# Substitutions in an antibody Fv against a Nocardia RES domain-containing protein

Target, a RES domain-containing protein from Nocardia (possibly one domain of it): MSFRALGFLRTEMSHLHQEWDAAQIRCLARRLGYTLSETAAFGDRTDNPVQFLIGAAITHDAEAVIVPSLEHFPDGIVPAELVQVTDVITVRPERTYARRPLGEPRGAGDAN

Starting Fv: VH: QVQLQESGPGLVKPSETLSLTCTVSGFGFISFRMHWVRQAPGKGLEWLGVIYSDGSTDYNTPFTSRLTISVDTSKNQFSLKLSSVTAADTAVYYCARDQVAAFPHWGQGTLVTVSS VL: EIVLTQSPDFQSVTPKEKVTITCRASQSVGNNLHWYQQKPDQSPKLLIKHASYLQSGIPSRFSGSGSGTDFTLTINSLEAEDAATYYCQQGYRYPVTFGQGTKLEIK

Modelled complex:
Amino acid sequence: MSFRALGFLRTEMSHLHQEWDAAQIRCLARRLGYTLSETAAFGDRTDNPVQFLIGAAITHDAEAVIVPSLEHFPDGIVPAELVQVTDVITVRPERTYARRPLGEPRGAGDAN
Amino acid sequence: QVQLQESGPGLVKPSETLSLTCTVSGFGFISFRMHWVRQAPGKGLEWLGVIYSDGSTDYNTPFTSRLTISVDTSKNQFSLKLSSVTAADTAVYYCARDQVAAFPHWGQGTLVTVSS
Amino acid sequence: EIVLTQSPDFQSVTPKEKVTITCRASQSVGNNLHWYQQKPDQSPKLLIKHASYLQSGIPSRFSGSGSGTDFTLTINSLEAEDAATYYCQQGYRYPVTFGQGTKLEIK
Repeated sequence: MSFRALGFLRTEMSHLHQEWDAAQIRCLARRLGYTLSETAAFGDRTDNPVQFLIGAAITHDAEAVIVPSLEHFPDGIVPAELVQVTDVITVRPERTYARRPLGEPRGAGDAN
Repeated sequence: QVQLQESGPGLVKPSETLSLTCTVSGFGFISFRMHWVRQAPGKGLEWLGVIYSDGSTDYNTPFTSRLTISVDTSKNQFSLKLSSVTAADTAVYYCARDQVAAFPHWGQGTLVTVSS
Repeated sequence: EIVLTQSPDFQSVTPKEKVTITCRASQSVGNNLHWYQQKPDQSPKLLIKHASYLQSGIPSRFSGSGSGTDFTLTINSLEAEDAATYYCQQGYRYPVTFGQGTKLEIK
């Protein structure tokens, strides 16, 4: 089995840099050891891109969704429903939001 | 491809520490979650805990005082230590890797018997 | 803790018939409910993920449905190799929990 990732970006957030953002996603995926299945680029007219990503991640057994930055998500934060299914990885800054079910973590500072 | 294999002693004396190793291959250590699940003979499946790629852990409540899960990335190994064991800890122990919140990857399991 | 209760605990079934196994969660798990098959002396094998997604390599006679608290695993046209114990599992909240199992035997 390969370690698959999906790319995701919003065209209105990338603007004139969409090709560069897509290239950075491919580069990061390769450096981290993922096989990038596709990069989904969504415009303003796309209904519910997060639900599309969840369905695609499950169908393709994606380990991660890679985005240029969190501002590509609605509300500019990691969608809770997405990170329950897959890791979320940002390019700028380079950061991994690990997949985690809901529930109380043991002790304070569960991110340590 | 992802491969998982548990190893460790099959017999442990009461009050001692059960120590198991899961050897893994077929994925990078940058982004992983590794779980331990056990199954007493003739019983159902019981989740013990998980370790994340950053070394943090989450343990099932009954085991918080006795369980340690750790990783050695240089050896591609995850470890389980369960202290102060009793006969109730006799089970097949599995390591498992989650993918999209399910467990498509399991080791073959290793039986640990707690007996004098 | 989310308790998963399966029904029935045991079922003896004639080959080629339809089998239905249910899993009820003590609180909503959305679609984060998965089904496994376990044969004697083997590790569990993932069949259905996220209520209804068939895992790669699993025969299409297996299907899943439901959301929230009530879920169903269906085996259309049972085959002899399907004799096993079946478990549901939720991944919605820690601790991860499994149903108590449904043992399926072939008449």

Binder residues are marked VH or VL, and unmarked residues belong to the target. Numbering is sequential along each chain, not by an antibody scheme. All structures and binding effects described here were computed, not measured.

In the starting model, the site combined charged and hydrophobic patches. VH Arg33, VH Arg97 and VH Asp98 formed salt bridges with target Asp87, Glu63 and Arg99, respectively. VH also reached Phe3, Leu32 and Val85, while VL covered helical Ile58 and loop residues Pro101 and Leu102. Each mutant was made from, and compared with, the best design so far, called the reference.

## Mutant 1

VH p.Phe27Glu/VH p.Val100Met/VL p.His50Val was predicted to impair binding severely. The original residues had rested against Phe3, Asp61 and Val85, and Ile58, respectively. The mutant could not be placed reliably, so disturbed hydrophobic packing was only a possible cause.

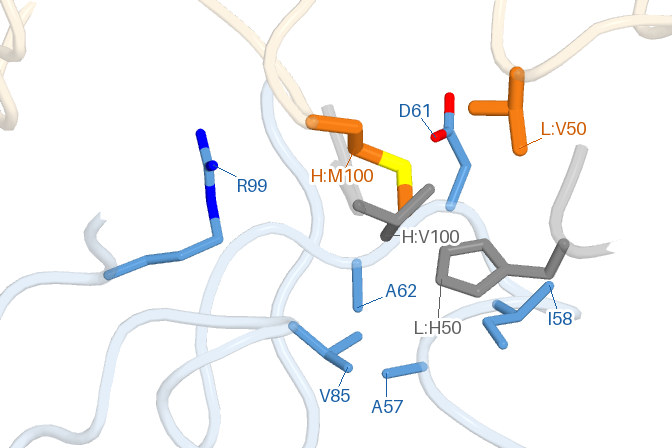
VH p.Val100Met/VL p.His50Val near target Ile58, Asp61 and Val85, with old side chains gray, new ones orange and target residues blue. Each close-up shows one of several predicted models, with close polar atoms joined by dashes; only those that persist from model to model count as bonds in the text.

## Mutant 2

VH p.Ile30Arg/VH p.Ser56Tyr/VH p.Asp58Asn was predicted to improve binding and became the reference. VH Arg30 kept isoleucine's contact with Leu32 and added a hydrogen bond to its backbone. VH Ser56 had only grazed Asp110, and VH Asp58 had paired with Arg100; both replacements hydrogen-bonded to Glu104. Neutral donors plausibly suited that carboxylate, although no substitution could be credited alone.

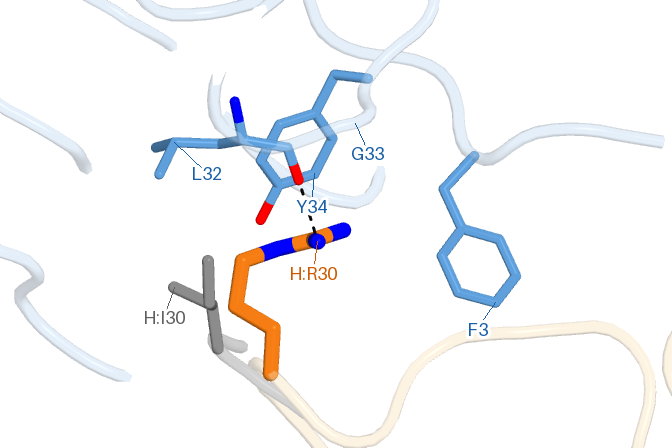
VH p.Ile30Arg beside target Phe3, Leu32 and Tyr34.

## Mutant 3

VH p.Asp98Arg/VL p.Tyr53Asp/VL p.Arg93Glu was predicted to be strongly deleterious. No dependable complex emerged. Arginine in place of Arg99's acidic partner may have caused repulsion, while the new VL carboxylates were probably poor substitutes for side chains lying against Ile58 and Leu102.

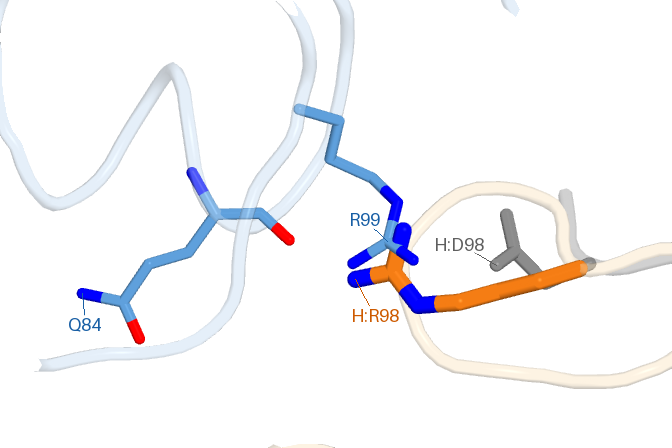
VH p.Asp98Arg laid onto the reference pose, near target Gln84 and Arg99.

## Mutant 4

A large loss of binding was predicted for VH p.Tyr52Phe/VH p.Asp54Phe/VH p.Asp98Leu. It removed the VH Tyr52 hydroxyl bonded to the Arg99 backbone and the charge paired with that arginine's side chain; VH Asp54 had no regular partner. Losing both holds may have mattered, but the mutant's placement was uncertain.

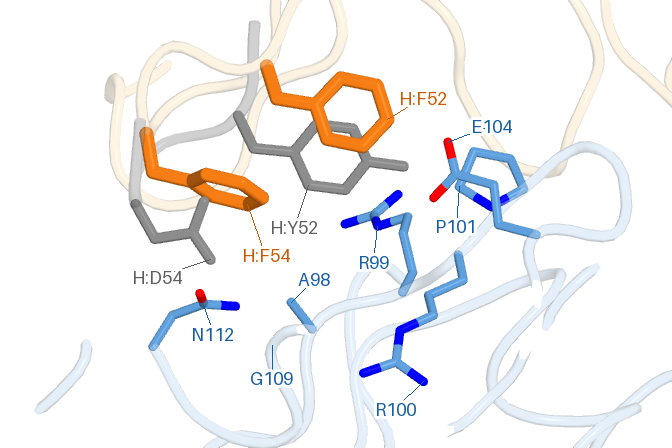
VH p.Tyr52Phe/VH p.Asp54Phe near target Ala98, Arg99 and Arg100.

## Mutant 5

VH p.Tyr56Phe/VH p.Arg97Asn/VH p.Asp98Leu was predicted to impair binding greatly. The new side chains could not reproduce the hydrogen bond to Glu104 or the salt bridges to Glu63 and Arg99. Lost charge complementarity was a likely explanation, with no trustworthy model to confirm it.

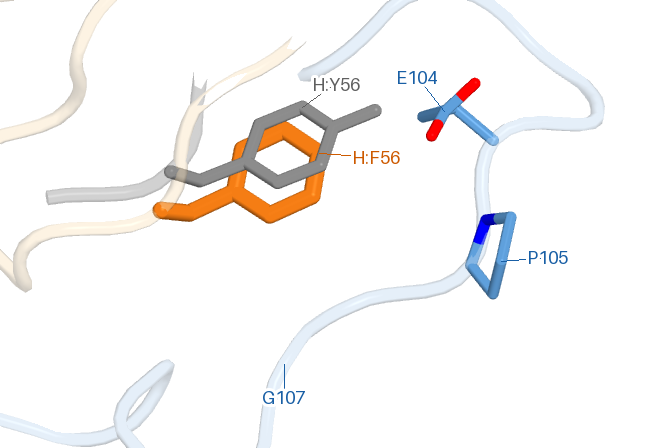
VH p.Tyr56Phe beside target Glu104 and Pro105.

## Mutant 6

VH p.Gly55Glu/VH p.Asp98Glu/VL p.Tyr92Thr was predicted to be beneficial, and all three substitutions were carried forward. VH Glu98 kept the Arg99 salt bridge and also packed against that residue, perhaps through its extra methylene. VL Thr92 preserved tyrosine's packing and backbone hydrogen bond with Leu102, while VH position 55 still lacked a steady partner.

Elsewhere, VH Arg30 gained a hydrogen bond to the Arg31 backbone, VL His50 reached Val85, and the VL Gly91 backbone bonded to Arg99.

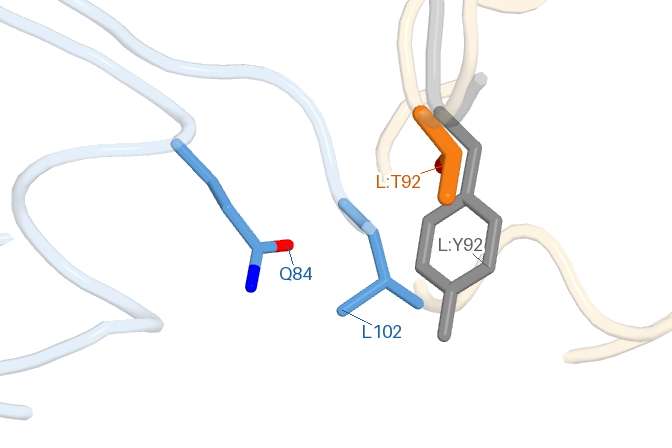
VL p.Tyr92Thr with target Gln84 and Leu102.

## Mutant 7

VH p.Phe29Arg/VL p.Arg93Gln/VL p.Tyr94His was predicted to impair binding. Previously unengaged, VH position 29 took over the Arg31 backbone bond from VH Arg30. VL Gln93 loosened contact with Leu102, and VL His94 kept Pro101 but lost Glu104. Reduced packing along this loop may have outweighed new salt bridges to Glu63 and Arg100.

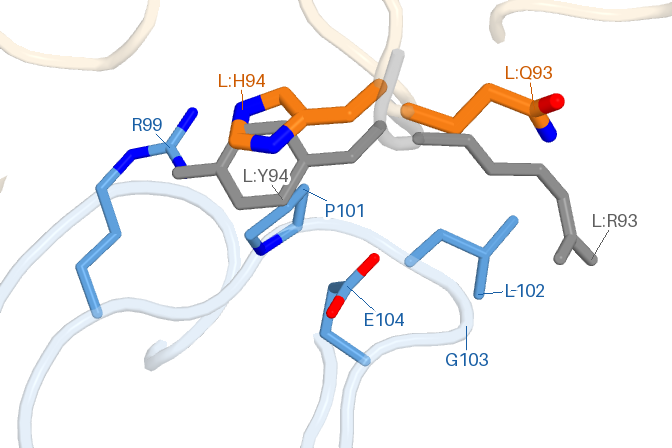
VL p.Arg93Gln/VL p.Tyr94His along target Pro101, Leu102 and Glu104.

## Mutant 8

With VH p.Tyr52Met/VH p.Tyr56Asn/VL p.His50Ser, predicted binding fell sharply. VH Met52 merely brushed Arg99, whereas tyrosine had bonded to its backbone and touched Ala98. VH Asn56 lost Glu104, and VL Ser50 retained Ile58 but not Val85. The rings apparently supplied reach and shape that the replacements lacked.

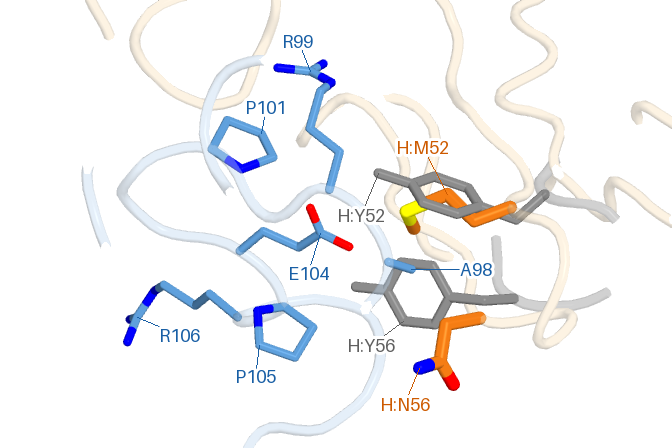
VH p.Tyr52Met/VH p.Tyr56Asn near target Ala98, Arg99 and Glu104.

## Mutant 9

VH p.Glu98Thr/VL p.Arg93Gln/VL p.Tyr94Gly was predicted to be highly deleterious. Its binding geometry remained unresolved. Threonine could not supply the salt bridge to Arg99, and glycine had no side chain to cover Pro101 and Glu104; either loss could have contributed.

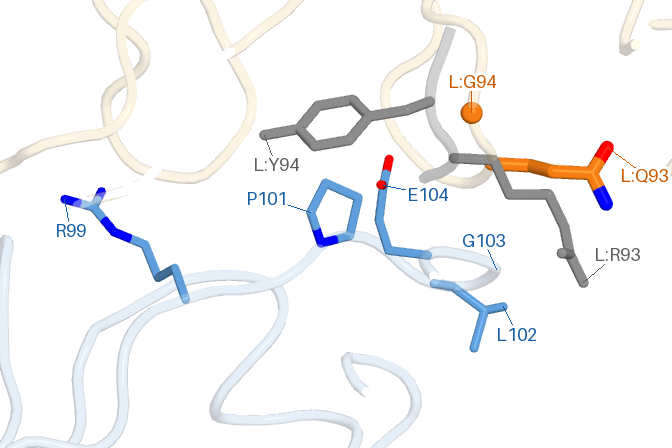
VL p.Arg93Gln/VL p.Tyr94Gly beside target Pro101, Leu102 and Glu104.

## Mutant 10

VH p.Asn58Asp/VH p.Glu98Asp/VL p.Thr92Ile was predicted to impair binding severely. VH positions 56 and 58 both lost their bonds to Glu104, possibly because VH Asp58 repelled it. VH Asp98 kept the Arg99 salt bridge without the added packing, and VL Ile92 lost the backbone bond to Leu102, scarcely contacting it.

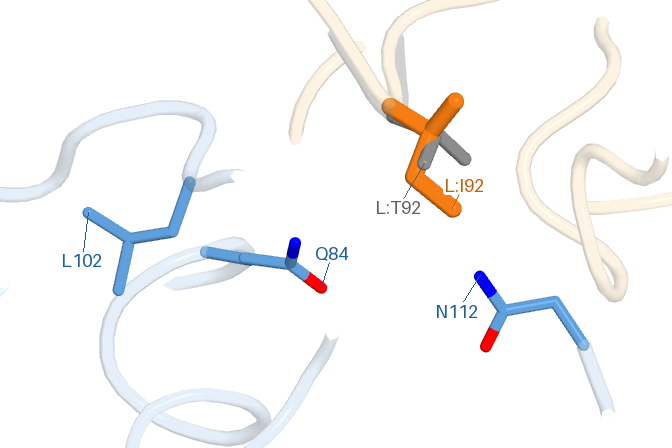
VL p.Thr92Ile near target Gln84 and Leu102.

## Mutant 11

For VH p.Gln99Leu/VH p.Val100Ile/VL p.Arg93Leu, the predicted effect was strongly deleterious. VH Ile100 added Ala57, Ile58 and Ala62 to valine's contacts, and VL Leu93 still met Leu102. However, VH Leu99 lay against Glu63 without glutamine's hydrogen bond. Covering a carboxylate with hydrocarbon may have cost more than the extra packing returned.

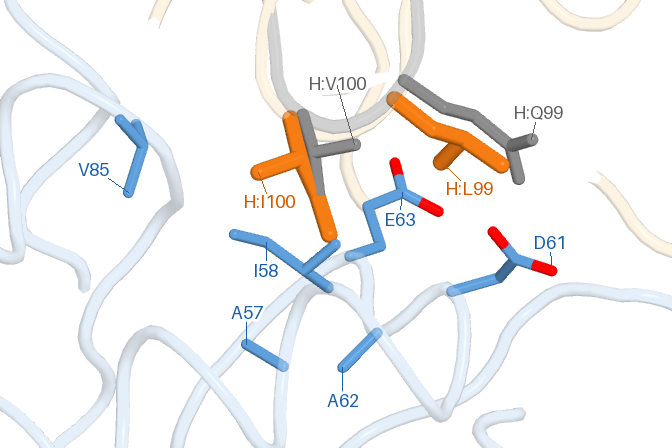
VH p.Gln99Leu/VH p.Val100Ile among target Ile58, Asp61, Glu63 and Val85.

## Mutant 12

VH p.Arg97Tyr/VH p.Val100Thr/VL p.Arg93Tyr was predicted to be deleterious. VH Tyr97 touched Phe3 but exchanged the Glu63 salt bridge for a hydrogen bond and packing. VH Thr100 kept Val85 and lost Asp61, while VL Tyr93 stayed against Leu102. The missing charge, or a more polar neighbour for Val85, could have been responsible.

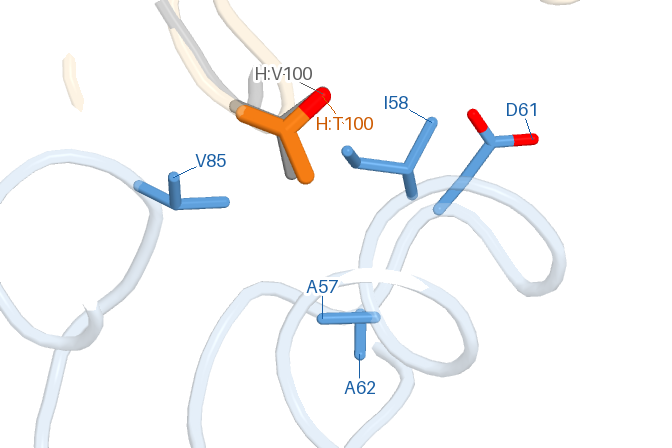
VH p.Val100Thr near target Ile58, Asp61 and Val85.

## Mutant 13

VH p.Arg30Tyr/VH p.Arg97Lys/VL p.Arg93Gln was predicted to improve binding and replaced the reference. VH Tyr30 gave up arginine's bonds to the target backbone, settled among Phe3, Leu32, Tyr34 and Thr96, and hydrogen-bonded to Thr96. An aromatic ring plausibly suited this largely hydrophobic patch. VH Lys97 preserved the Glu63 salt bridge, and the looser contact of VL Gln93 with Leu102 was tolerated in this combination.

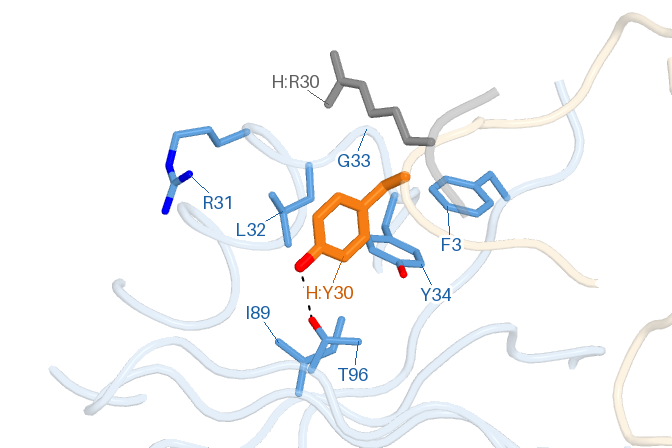
VH p.Arg30Tyr among target Phe3, Leu32, Tyr34 and Thr96.

## Mutant 14

Weaker binding was predicted for VH p.Gly28Ser/VH p.Tyr30Ile/VL p.Thr92Ile. Of tyrosine's partners, VH Ile30 retained only Leu32, although VH Ser28 made firmer contact with Phe3. VL Ile92 kept its Leu102 interactions, unlike in mutant 10. This pointed toward the missing tyrosine without isolating it.

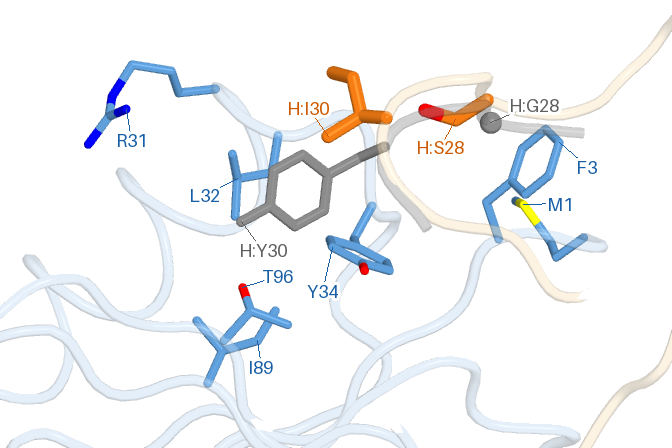
VH p.Gly28Ser/VH p.Tyr30Ile near target Phe3, Leu32, Tyr34 and Thr96.

## Mutant 15

VH p.Gly28Ile/VH p.Asn58Leu/VH p.Ala101Trp was predicted to impair binding greatly, and no convincing pose was found. Leucine could not donate asparagine's hydrogen bond to Glu104. The glycine had skimmed the target's N-terminus, and the alanine Val85 and Arg99, so bulky replacements may have lacked room.

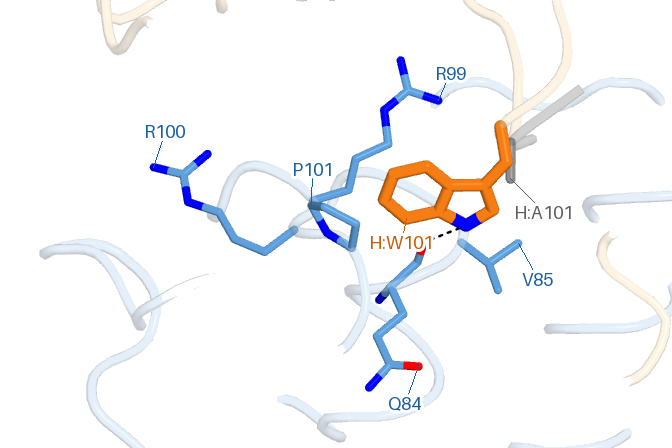
VH p.Ala101Trp beside target Gln84, Val85 and Arg99.

## Mutant 16

VH p.Tyr30Ile/VH p.Asn58Asp/VH p.Glu98Asp was predicted to be strongly deleterious. Without a reliable complex, weakened contacts around Thr96, Glu104 and Arg99 could only be inferred. All three residues had been accommodated in the starting Fv, so contacts did not fully explain the lost pose.

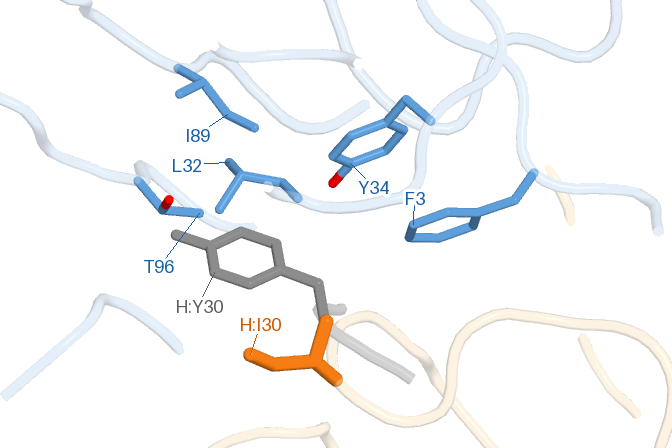
VH p.Tyr30Ile overlaid on the reference pose, with target Phe3, Leu32, Tyr34 and Thr96.

## Mutant 17

VH p.Gly28Met/VL p.Lys49Met/VL p.Tyr94Ile brought a large predicted impairment, with no well-defined binding mode. Framework residue VL Lys49 had paired with Asp61 and bonded to the Ile58 backbone, roles methionine could not fill. Losing the ring against Pro101 and Glu104, or adding bulk near the target's N-terminus, may also have contributed.

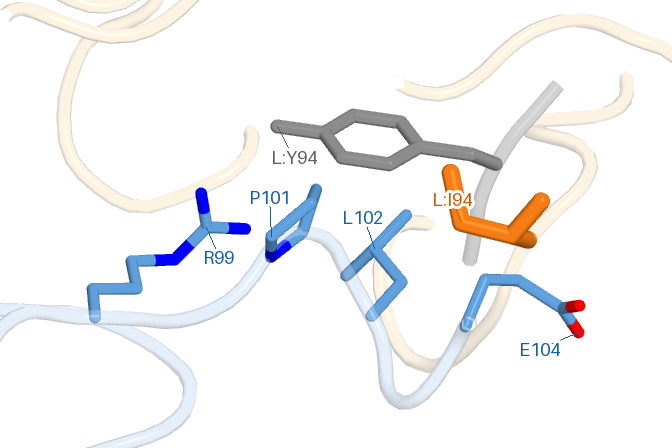
VL p.Tyr94Ile near target Pro101 and Glu104.

## Mutant 18

VH p.Gly26Glu/VH p.Phe27Leu/VH p.Arg33Lys was predicted to impair binding. VH Glu26 lost glycine's backbone bond to Ser2, and VH Leu27 lost an already marginal contact. VH Lys33 kept the Asp87 salt bridge and Arg99 packing without the close approach of like charges, so the cost more plausibly arose at the target's N-terminus.

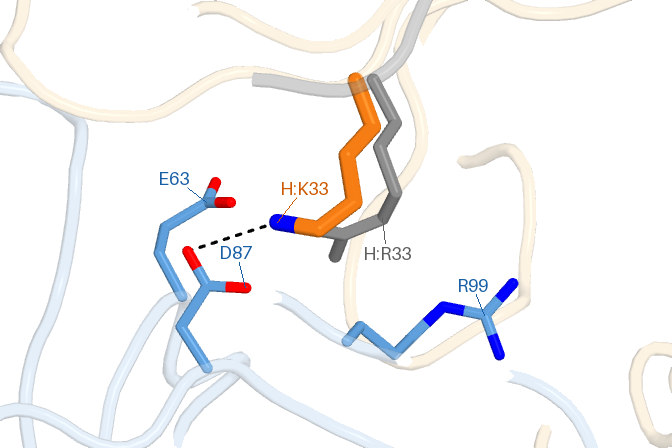
VH p.Arg33Lys with target Glu63, Asp87 and Arg99.

## The final design

Mutant 13 was the best overall and was predicted to bind far better than the starting Fv. It carried p.Ile30Tyr/p.Gly55Glu/p.Ser56Tyr/p.Asp58Asn/p.Arg97Lys/p.Asp98Glu in VH and p.Tyr92Thr/p.Arg93Gln in VL, and its interface was modelled with confidence.

Final Fv: VH: QVQLQESGPGLVKPSETLSLTCTVSGFGFYSFRMHWVRQAPGKGLEWLGVIYSDEYTNYNTPFTSRLTISVDTSKNQFSLKLSSVTAADTAVYYCAKEQVAAFPHWGQGTLVTVSS VL: EIVLTQSPDFQSVTPKEKVTITCRASQSVGNNLHWYQQKPDQSPKLLIKHASYLQSGIPSRFSGSGSGTDFTLTINSLEAEDAATYYCQQGTQYPVTFGQGTKLEIK

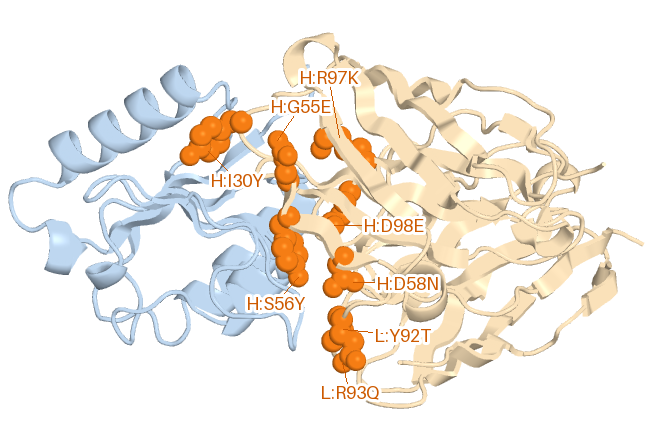
The final complex, with the target pale blue, the binder pale orange and side chains differing from the start as orange spheres.

## What this target wants from a binder

Because substitutions came in groups, preferences at single positions remained inferences. The predictions favored matched charges: glutamate at VH 98 for Arg99, and basic side chains at VH 33, VH 97 and VL 49 for Asp87, Glu63 and Asp61. They also favored neutral hydrogen-bond donors, with VH Tyr56 and VH Asn58 facing Glu104 and VH Gln99 facing Glu63.

The preferred packing was largely aromatic: VH Tyr30 in the patch around Leu32 and Thr96, VH Tyr52 and VL Tyr94 along the loop from Ala98 to Glu104, and VL His50 and VL Tyr53 joining VH Val100 around Ile58. VH Gly26 and VL Thr92 supplied backbone bonds to Ser2 and Leu102.

The predictions disfavored combinations that removed the acid at VH 98, placed aspartate at VH 58, stripped away contacting rings, or set leucine where a donor had met a target carboxylate.